A binder for this site on the Desulfomicrobium C39 bacteriocin-processing peptidase faces a mixed chemical problem. Leucine, methionine and phenylalanine side chains lie among charged groups and exposed loop backbone, so covering the nonpolar surface risks cutting polar atoms off from water. All structures and binding changes here come from computation, not from experiment.

Target sequence: MVGCVQRPAFQPDREITARTVRLEVPFIPQTQNNDCGPSALAAVLAFHGRDVSLDEVTRRVFTPVLERTLLPDMENYARSLGFSTRSGRGDPVLLRDWINAGNPVILMLNMGGRMFSQGHYVVVYGHDPDGFLMHIGTRAEMYLPDQALLEGWEPMNRLYLVVE

Starting design, an 80-residue minibinder: DDEEEEEMMEEIMKAFRNSLIFKFENGLHWLYKQKEDDDDDDDDEEEDKRERLKELAEEFKKKIEKAQEELKKFLKKFLQ

A model of the two together, with the target as the first chain:
């Protein structure tokens, strides 16, 4: 059966409490259906004080023939600007550690079903004891509990990218 | 009826294409990361790395298009 799509159960409006940790990552909404990678990277660069327009980031990391952004292009571009990068296989403890150290984390989540995957880049910028705060696409300040995050992240080999 | 079948076929081909592109994105990162761990190539310019990835994407796109055509042929025969 085609078209059975499983999506993470994003929660808007998660209450901010004394146990919430947040980084002030600007929300840079994607402007097209497929530029979530450039949007995520632009937000992280802006967070680190490097203001590069979304158009320029897109030109440097977006691959038109695929209508997608390859993570190596994002990493290579960030390094060319003088940043260090880390990428690999993570977990929720690693995410909290990076955020506590002052670094937002770019992830790819499966927004599709089991038969037909659909990856989306998101910027995880905060957490509380039960889950994570993130910007996704055209939606800011969305929340996923740990388990819901893992369900979308595991099919992506729990790949993460940190620009530091 | 024929319009509904064409619409369903287009949705299947779109989902198939997107899934293949996604798996390429994910698989490429692992291969690229392993290469980086085995060999420190900081000497390469960002522009050269960018161009090599574009060329790989072009080759992959050609293979996706061929696979889509074969799948479409198969589904049309199966749905007769």
């Amino acid at each position: 059966m085609v078209g059975c799509v499983q999506r993470p159960a994003f929660q808007p409006d998660r209450e901010i409490t004394a146990r919430t940790v947040r980084l002030e990552v600007p929300f840079i909404p994607q402007t097209q259906n497929n530029d979530c990678g450039p949007s995520a990277l632009a937000a992280v660069l802006a967070f680190h004080g490097r203001d590069v327009s979304l158009d320029e980031v897109t030109r440097r990391v977006f691959t038109p023939v695929l209508e997608r952004t390859l993570l190596p292009d994002m990493e290579n571009y960030a390094r060319s600007l003088g940043f260090s990068t880390r990428s690999g296989r993570g977990d929720p403890v690693l995410l909290r550690d990076w955020i506590n150290a002052g670094n937002p984390v770019i992830l790819m989540l499966n927004m599709g079903g089991r038969m037909f995957s659909q990856g989306h880049y998101v910027v995880v910028y905060g957490h509380d004891p039960d889950g994570f705060l993130m910007h996704i696409g055209t939606r800011a300040e969305m929340y996923l509990p740990d388990q819901a995050l893992l369900e979308g992240w595991e099919p992506m080999n729990r790949l993460y990218l940190v620009v530091e | 009826d024929d319009e509904e079948e064409e619409e369903m076929m287009e949705e299947i081909m779109k989902a198939f294409r997107n899934s293949l592109i996604f798996k390429f994105e994910n698989g490429l990162h692992w291969l690229y990361k392993q290469k980086e761990d085995d060999d420190d190539d900081d000497d390469d310019e960002e522009e050269d790395k960018r161009e090599r990835l574009k060329e790989l994407a072009e080759e992959f796109k050609k293979k996706i298009e061929k696979a889509q055509e074969e799948l479409k042929k198969f589904l049309k025969k199966f749905l007769q």

Each variant is built on and compared with the best design so far, called the reference. Mutations are always in the binder, which meets the target with two helices.

## Position 22

What happens on changing phenylalanine 22 to arginine in the first helix?

The mutation is predicted to be tolerated, leaving the reference as it is. The ring lies against target Ser117 and Gly119, while arginine keeps Ser117 and hydrogen-bonds to the backbone of target Pro155. The binder also sits differently, so this is more than a local exchange.

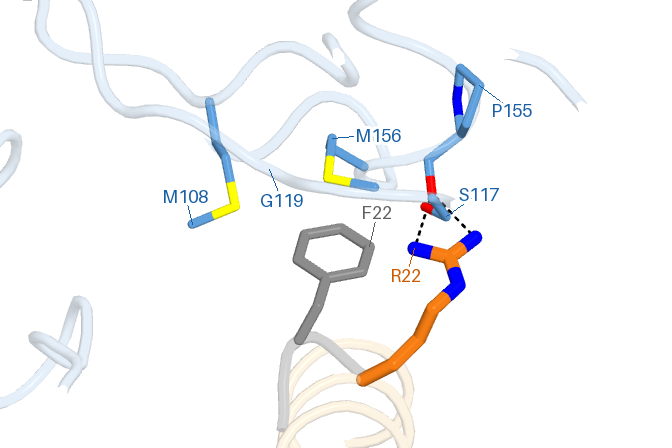
Phenylalanine 22 (gray, old) to arginine (orange, new), with target residues in blue, including Ser117, Gly119 and Pro155. Throughout, dashed lines are the polar contacts of just the one model drawn; the text goes by what most predictions agree on, which may be fewer bonds.

## Positions 30, 50 and 61

How does the binder fare with tryptophan 30 to aspartate, arginine 50 to tyrosine and lysine 61 to leucine?

Together they are predicted to impair binding, and no reliable placement emerges. In the reference, Trp30 touches target Arg89 and Lys61 touches target Val65. Arg50 bonds to three target backbone positions and pairs with target Asp73. Losing that network is a plausible cause, though the mutations are not separated.

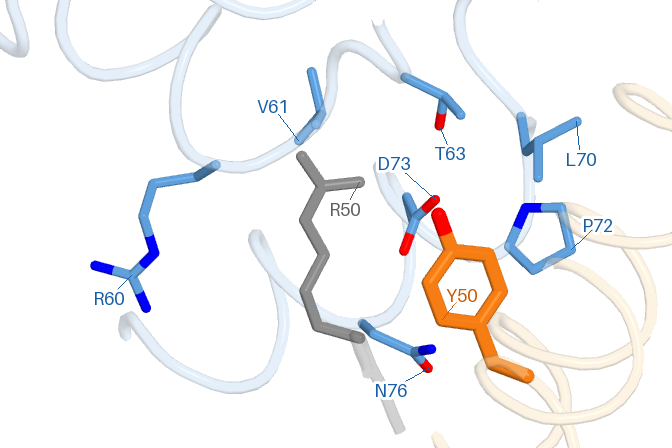
Arginine 50 to tyrosine, overlaid on the earlier pose, near target Arg60, Val61 and Asp73.

## Positions 19, 24 and 36

What follows from serine 19 to leucine, phenylalanine 24 to valine and glutamate 36 to tryptophan?

This variant is predicted to be damaging. Position 19 loses target Phe116 and Ser117, and position 24 loses target Leu66 and Leu70. In an altered pose, Trp36 meets target Ser87 and Gly88 instead of pairing with Arg79, apparently too little compensation.

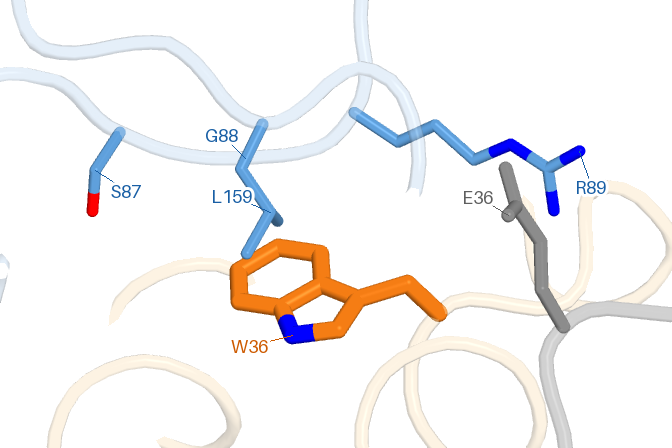
Glutamate 36 to tryptophan near target Ser87 and Gly88, with the old binder overlaid on the new pose.

## Position 50

What does arginine 50 to histidine do in the second helix?

It is predicted to be tolerated, and the reference stands. Histidine gives up the backbone bonds but still touches target Arg60 and Val61 and hydrogen-bonds to Asp73. New contacts elsewhere, including a salt bridge from binder Glu25 to target Arg68, may offset the loss.

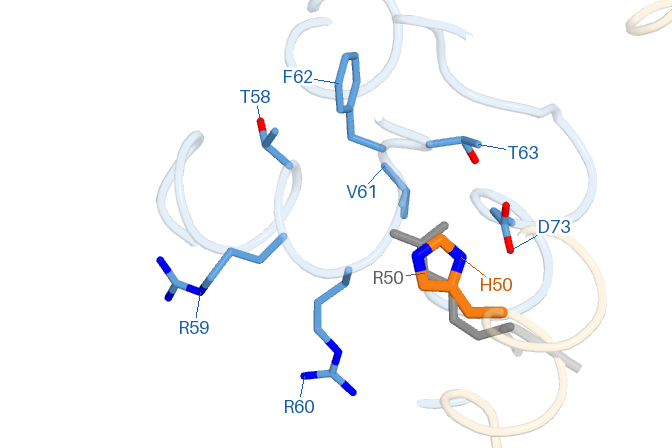
Arginine 50 to histidine beside target Arg60, Val61 and Asp73.

## Positions 25, 28 and 53

What is the effect of glutamate 25 to glutamine, leucine 28 to phenylalanine and leucine 53 to lysine?

The set is predicted to impair binding severely, with no dependable pose. All three original residues touch target Leu70. Crowding this nonpolar patch or bringing a charge to it could be responsible.

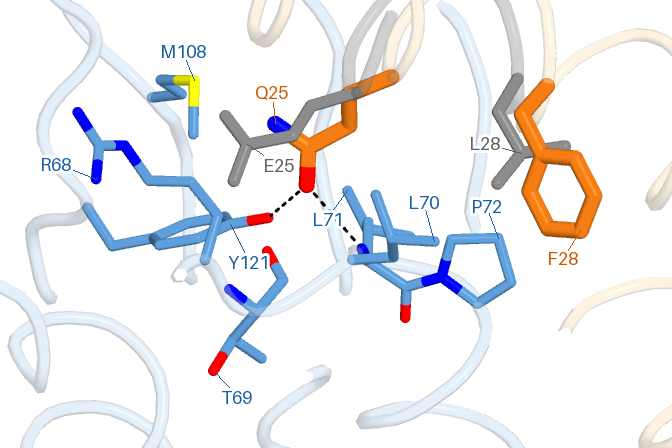
Glutamate 25 to glutamine and leucine 28 to phenylalanine near target Arg68, Leu70 and Pro72.

## Position 46

Does glutamate 46 to aspartate make a difference?

It is predicted to be damaging. Glu46, in the second helix, pairs with target Arg60 and rests against Asn76 and Ser80. Aspartate keeps the charge but is one carbon shorter, so reach may matter, although the variant's pose is too uncertain to tell.

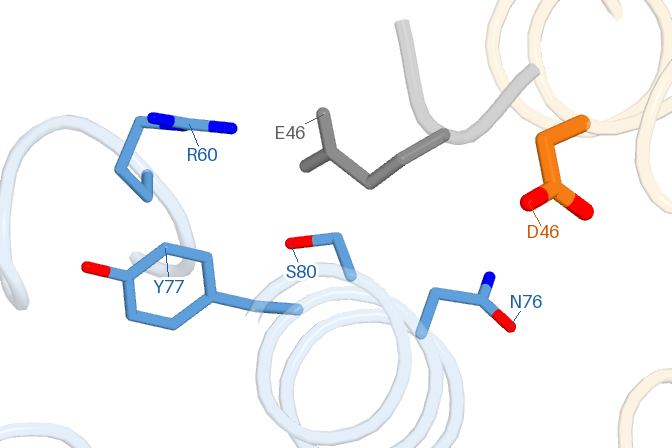
Glutamate 46 to aspartate, overlaid on the earlier pose, near target Arg60, Asn76 and Ser80.

## Position 29

What comes of histidine 29 to tyrosine in the first helix?

This mutation is predicted to improve binding, and the variant becomes the reference. Tyrosine keeps histidine's contacts with target Leu71 and Leu159, adds Pro72, and hydrogen-bonds to the Ser87 side chain and the backbone of Ser87 and Gly88. The longer side chain seems to span nonpolar surface and deliver its hydroxyl to the strand.

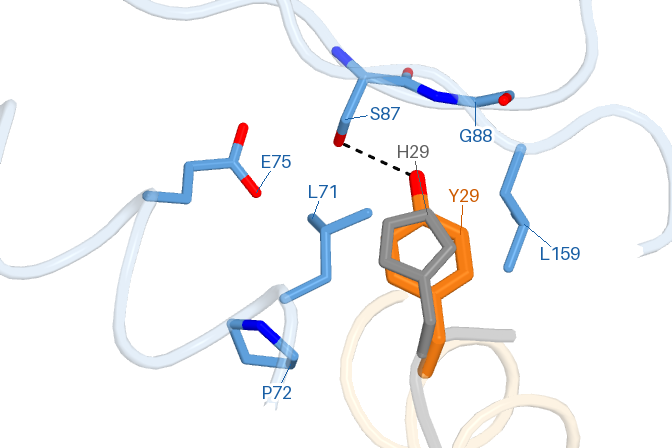
Histidine 29 to tyrosine among target Leu71, Ser87, Gly88 and Leu159.

## Position 32

One helical turn along, what does tyrosine 32 to phenylalanine do?

The change is predicted to impair binding. The ring still meets target Pro72, but the hydrogen bond to target Asn76 disappears, suggesting that the hydroxyl contributes.

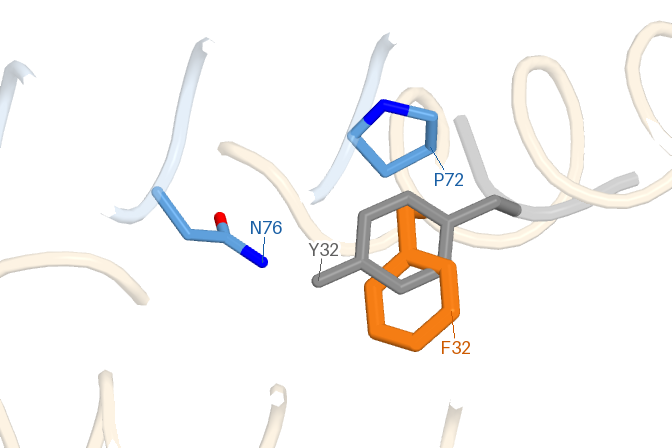
Tyrosine 32 to phenylalanine beside target Pro72 and Asn76.

## Position 25

How does glutamate 25 to leucine fare?

It is predicted to be highly damaging, leaving the binder's placement unresolved. In the reference, Glu25 pairs with target Arg68 while touching Leu70. Leucine offers only nonpolar contact where a polar group is probably needed.

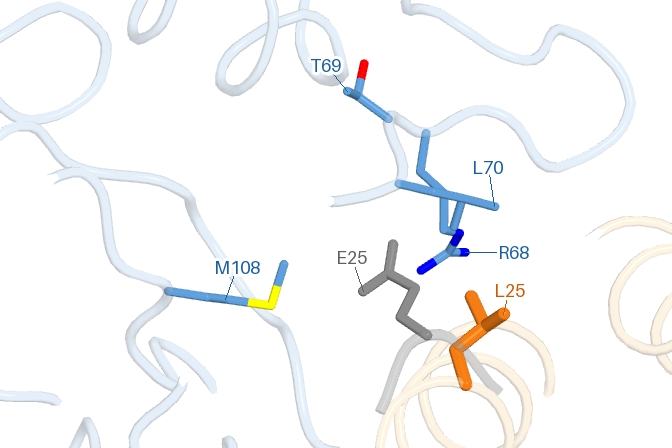
Glutamate 25 to leucine near target Arg68, Thr69 and Leu70.

## Positions 19, 26 and 29

What about serine 19 to alanine, asparagine 26 to tyrosine and tyrosine 29 to glutamate?

These are predicted to impair binding greatly, and no trustworthy pose results. The original residues hydrogen-bond to target Ser117, Asn157 and the Ser87 strand, respectively. Replacing the Tyr29 ring with a charge beside target leucines looks costly, but any of the three may contribute.

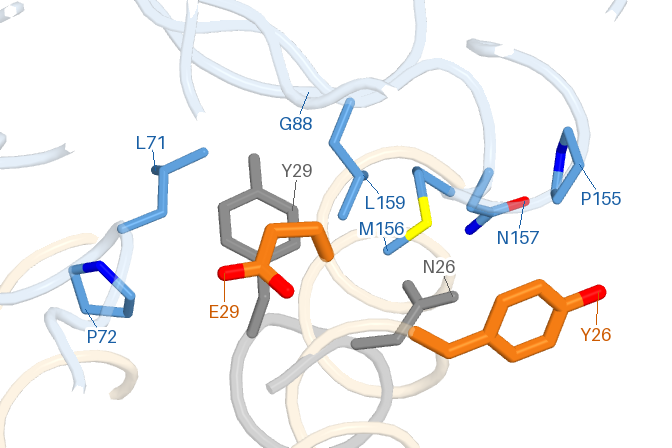
Tyrosine 29 to glutamate and asparagine 26 to tyrosine near target Leu71, Asn157 and Leu159.

## Position 22 again

What does phenylalanine 22 to isoleucine bring?

Isoleucine is predicted to be damaging. It retains target Ser117 and Met156 but loses Pro155, perhaps for lack of reach. Other contacts rearrange too, with binder Tyr29 losing its bond to the backbone of target Ser87.

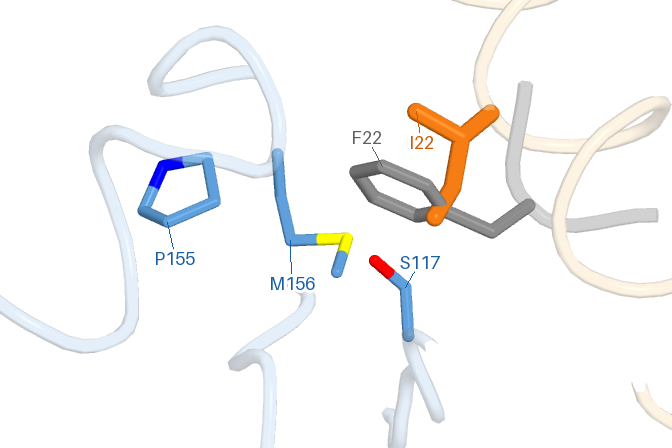
Phenylalanine 22 to isoleucine beside target Ser117, Pro155 and Met156.

## Positions 17, 46 and 57

How do arginine 17 to phenylalanine, glutamate 46 to asparagine and alanine 57 to lysine act together?

They are predicted to be very damaging, and the binder cannot be placed with confidence. Arg17 only grazes target Glu67. Likelier causes are the lost salt bridge to target Arg60 and a long, charged side chain where Ala57 meets target Leu66.

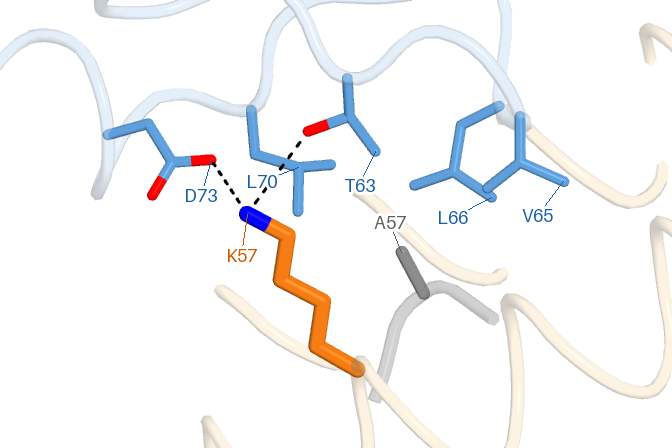
Alanine 57 to lysine near target Val65, Leu66 and Leu70.

## Positions 15, 25 and 30

What results from alanine 15 to lysine, glutamate 25 to glutamine and tryptophan 30 to aspartate?

The combination is predicted to be advantageous and becomes the reference. Position 15 stays against target Phe116. Gln25 trades the salt bridge with target Arg68 for a bond to the Thr69 backbone and contact with Met108. Asp30 gives up tryptophan's packing against target Gly88, Arg89 and Leu159.

The new backbone bond may help, but no single mutation can take the credit. Gln25 and Asp30 each appear in an earlier unfavorable set, so a group's result does not condemn every member.

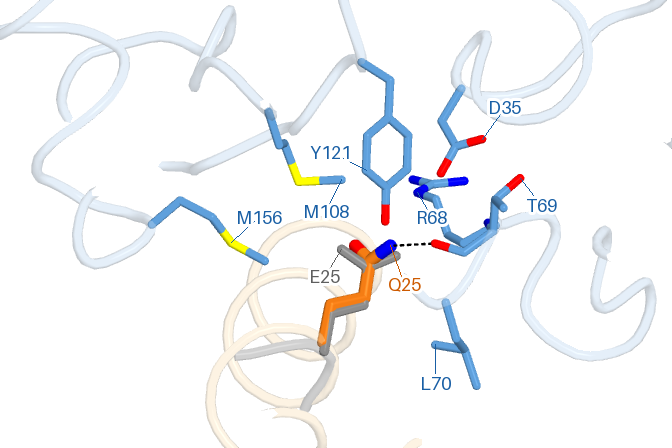
Glutamate 25 to glutamine among target Asp35, Arg68, Thr69 and Met108.

## Position 26

What is the effect of asparagine 26 to phenylalanine?

It is predicted to impair binding. The ring adds contact with target Leu159 but forfeits the hydrogen bond to Asn157, and binder Phe22 and Phe24 each lose a contact. A small polar residue seems to fit better.

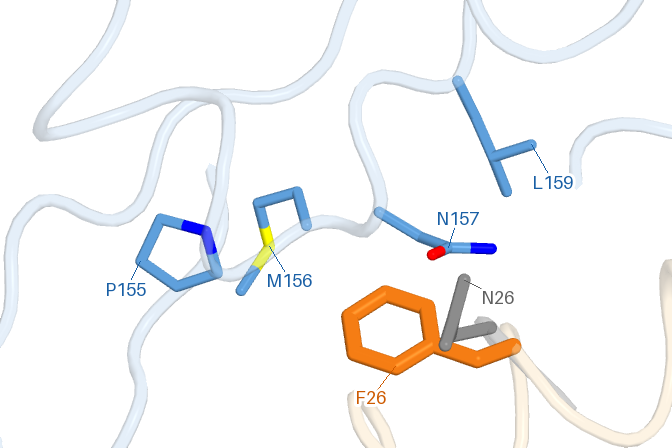
Asparagine 26 to phenylalanine beside target Met156, Asn157 and Leu159.

## Positions 17, 36 and 50

What happens with arginine 17 to methionine, glutamate 36 to isoleucine and arginine 50 to leucine?

This trio is predicted to impair binding sharply. Position 17 has no stable contact either way, but the salt bridges to target Arg79 and Asp73 vanish, as do the backbone bonds made by Arg50. Leu50 touches only target Pro72, and the pose shifts, plausibly because those polar anchors are gone.

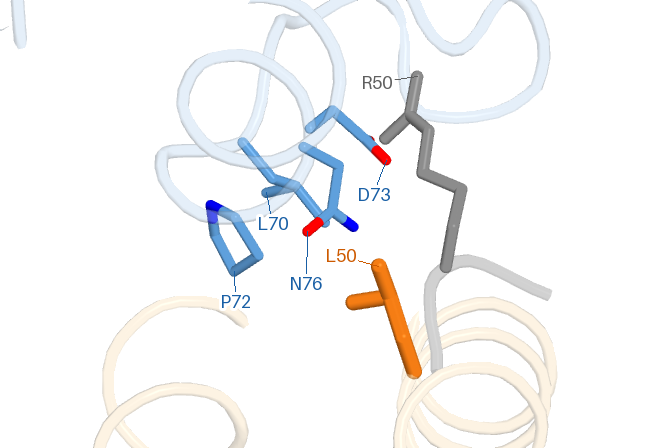
Arginine 50 to leucine near target Pro72 and Asp73, with the old binder overlaid on the new pose.

## Positions 19, 28 and 45

How do serine 19 to aspartate, leucine 28 to isoleucine and glutamate 45 to proline fare?

They are predicted to improve binding, and all three enter the reference. Asp19 keeps serine's contacts with target Phe116 and Ser117, Ile28 has less contact with target Leu70, and Pro45, in a loop, makes no lasting target contact. These contacts do not explain the gain.

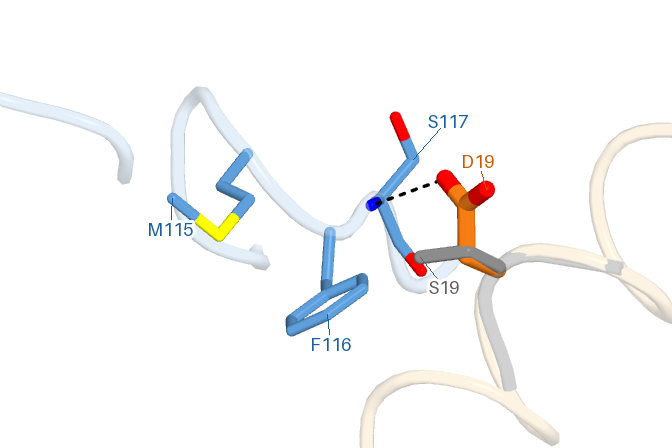
Serine 19 to aspartate beside target Met115, Phe116 and Ser117.

## Position 1

Does aspartate 1 to serine matter?

It is predicted to be tolerated, with no real change, so the reference is kept. Neither residue at this end of the chain engages the target.

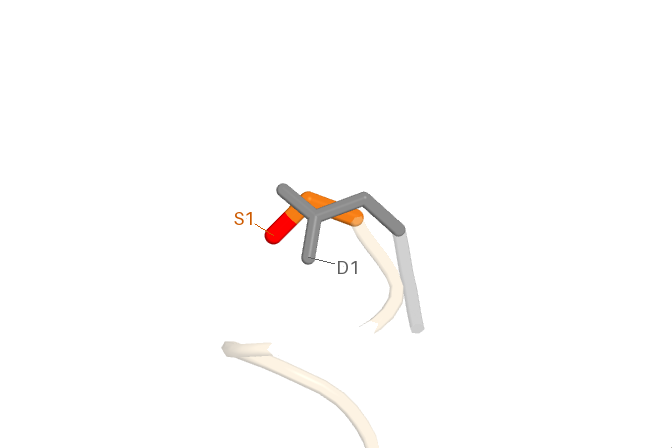
Aspartate 1 to serine, with no target residue close enough to draw.

## What the target favors

The best design carries Lys15, Asp19, Gln25, Ile28, Tyr29, Asp30 and Pro45. It has a confidently modelled interface and is predicted to bind far better than the start.

Its sequence: DDEEEEEMMEEIMKKFRNDLIFKFQNGIYDLYKQKEDDDDDDDDPEEDKRERLKELAEEFKKKIEKAQEELKKFLKKFLQ

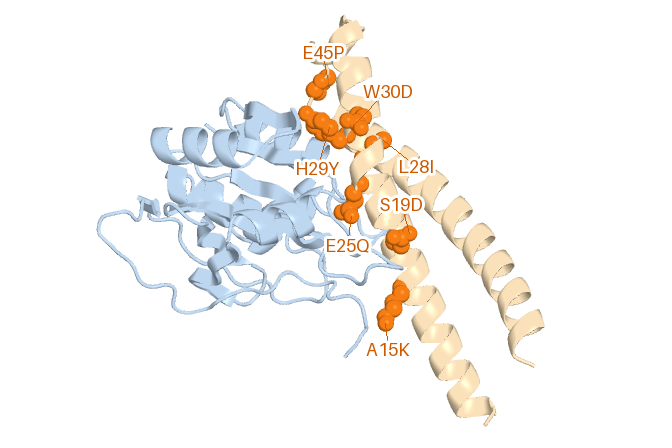
The final complex, with the target pale blue, the binder pale orange and side chains that differ from the start as orange spheres.

The predictions favor side chains that combine packing with a well-placed hydrogen bond. On the binder's first helix, that means tyrosine at 29 for target Ser87 and Gly88, and tyrosine at 32 for target Pro72 and Asn76. They also favor polar residues at 25 and 26, and phenylalanine over isoleucine at 22, although arginine is tolerated there in another pose.

On the second helix, they favor glutamate at 46, facing target Arg60, and a hydrogen-bond donor such as arginine or histidine at 50, facing target Asp73. Binder Phe24, Leu53 and Ala57 cover target Leu66 and Leu70 and appear best kept, though that evidence comes only from combined mutations. The changes to avoid are shortening Glu46, removing the Tyr32 hydroxyl and replacing hydrogen-bonding side chains with purely nonpolar ones.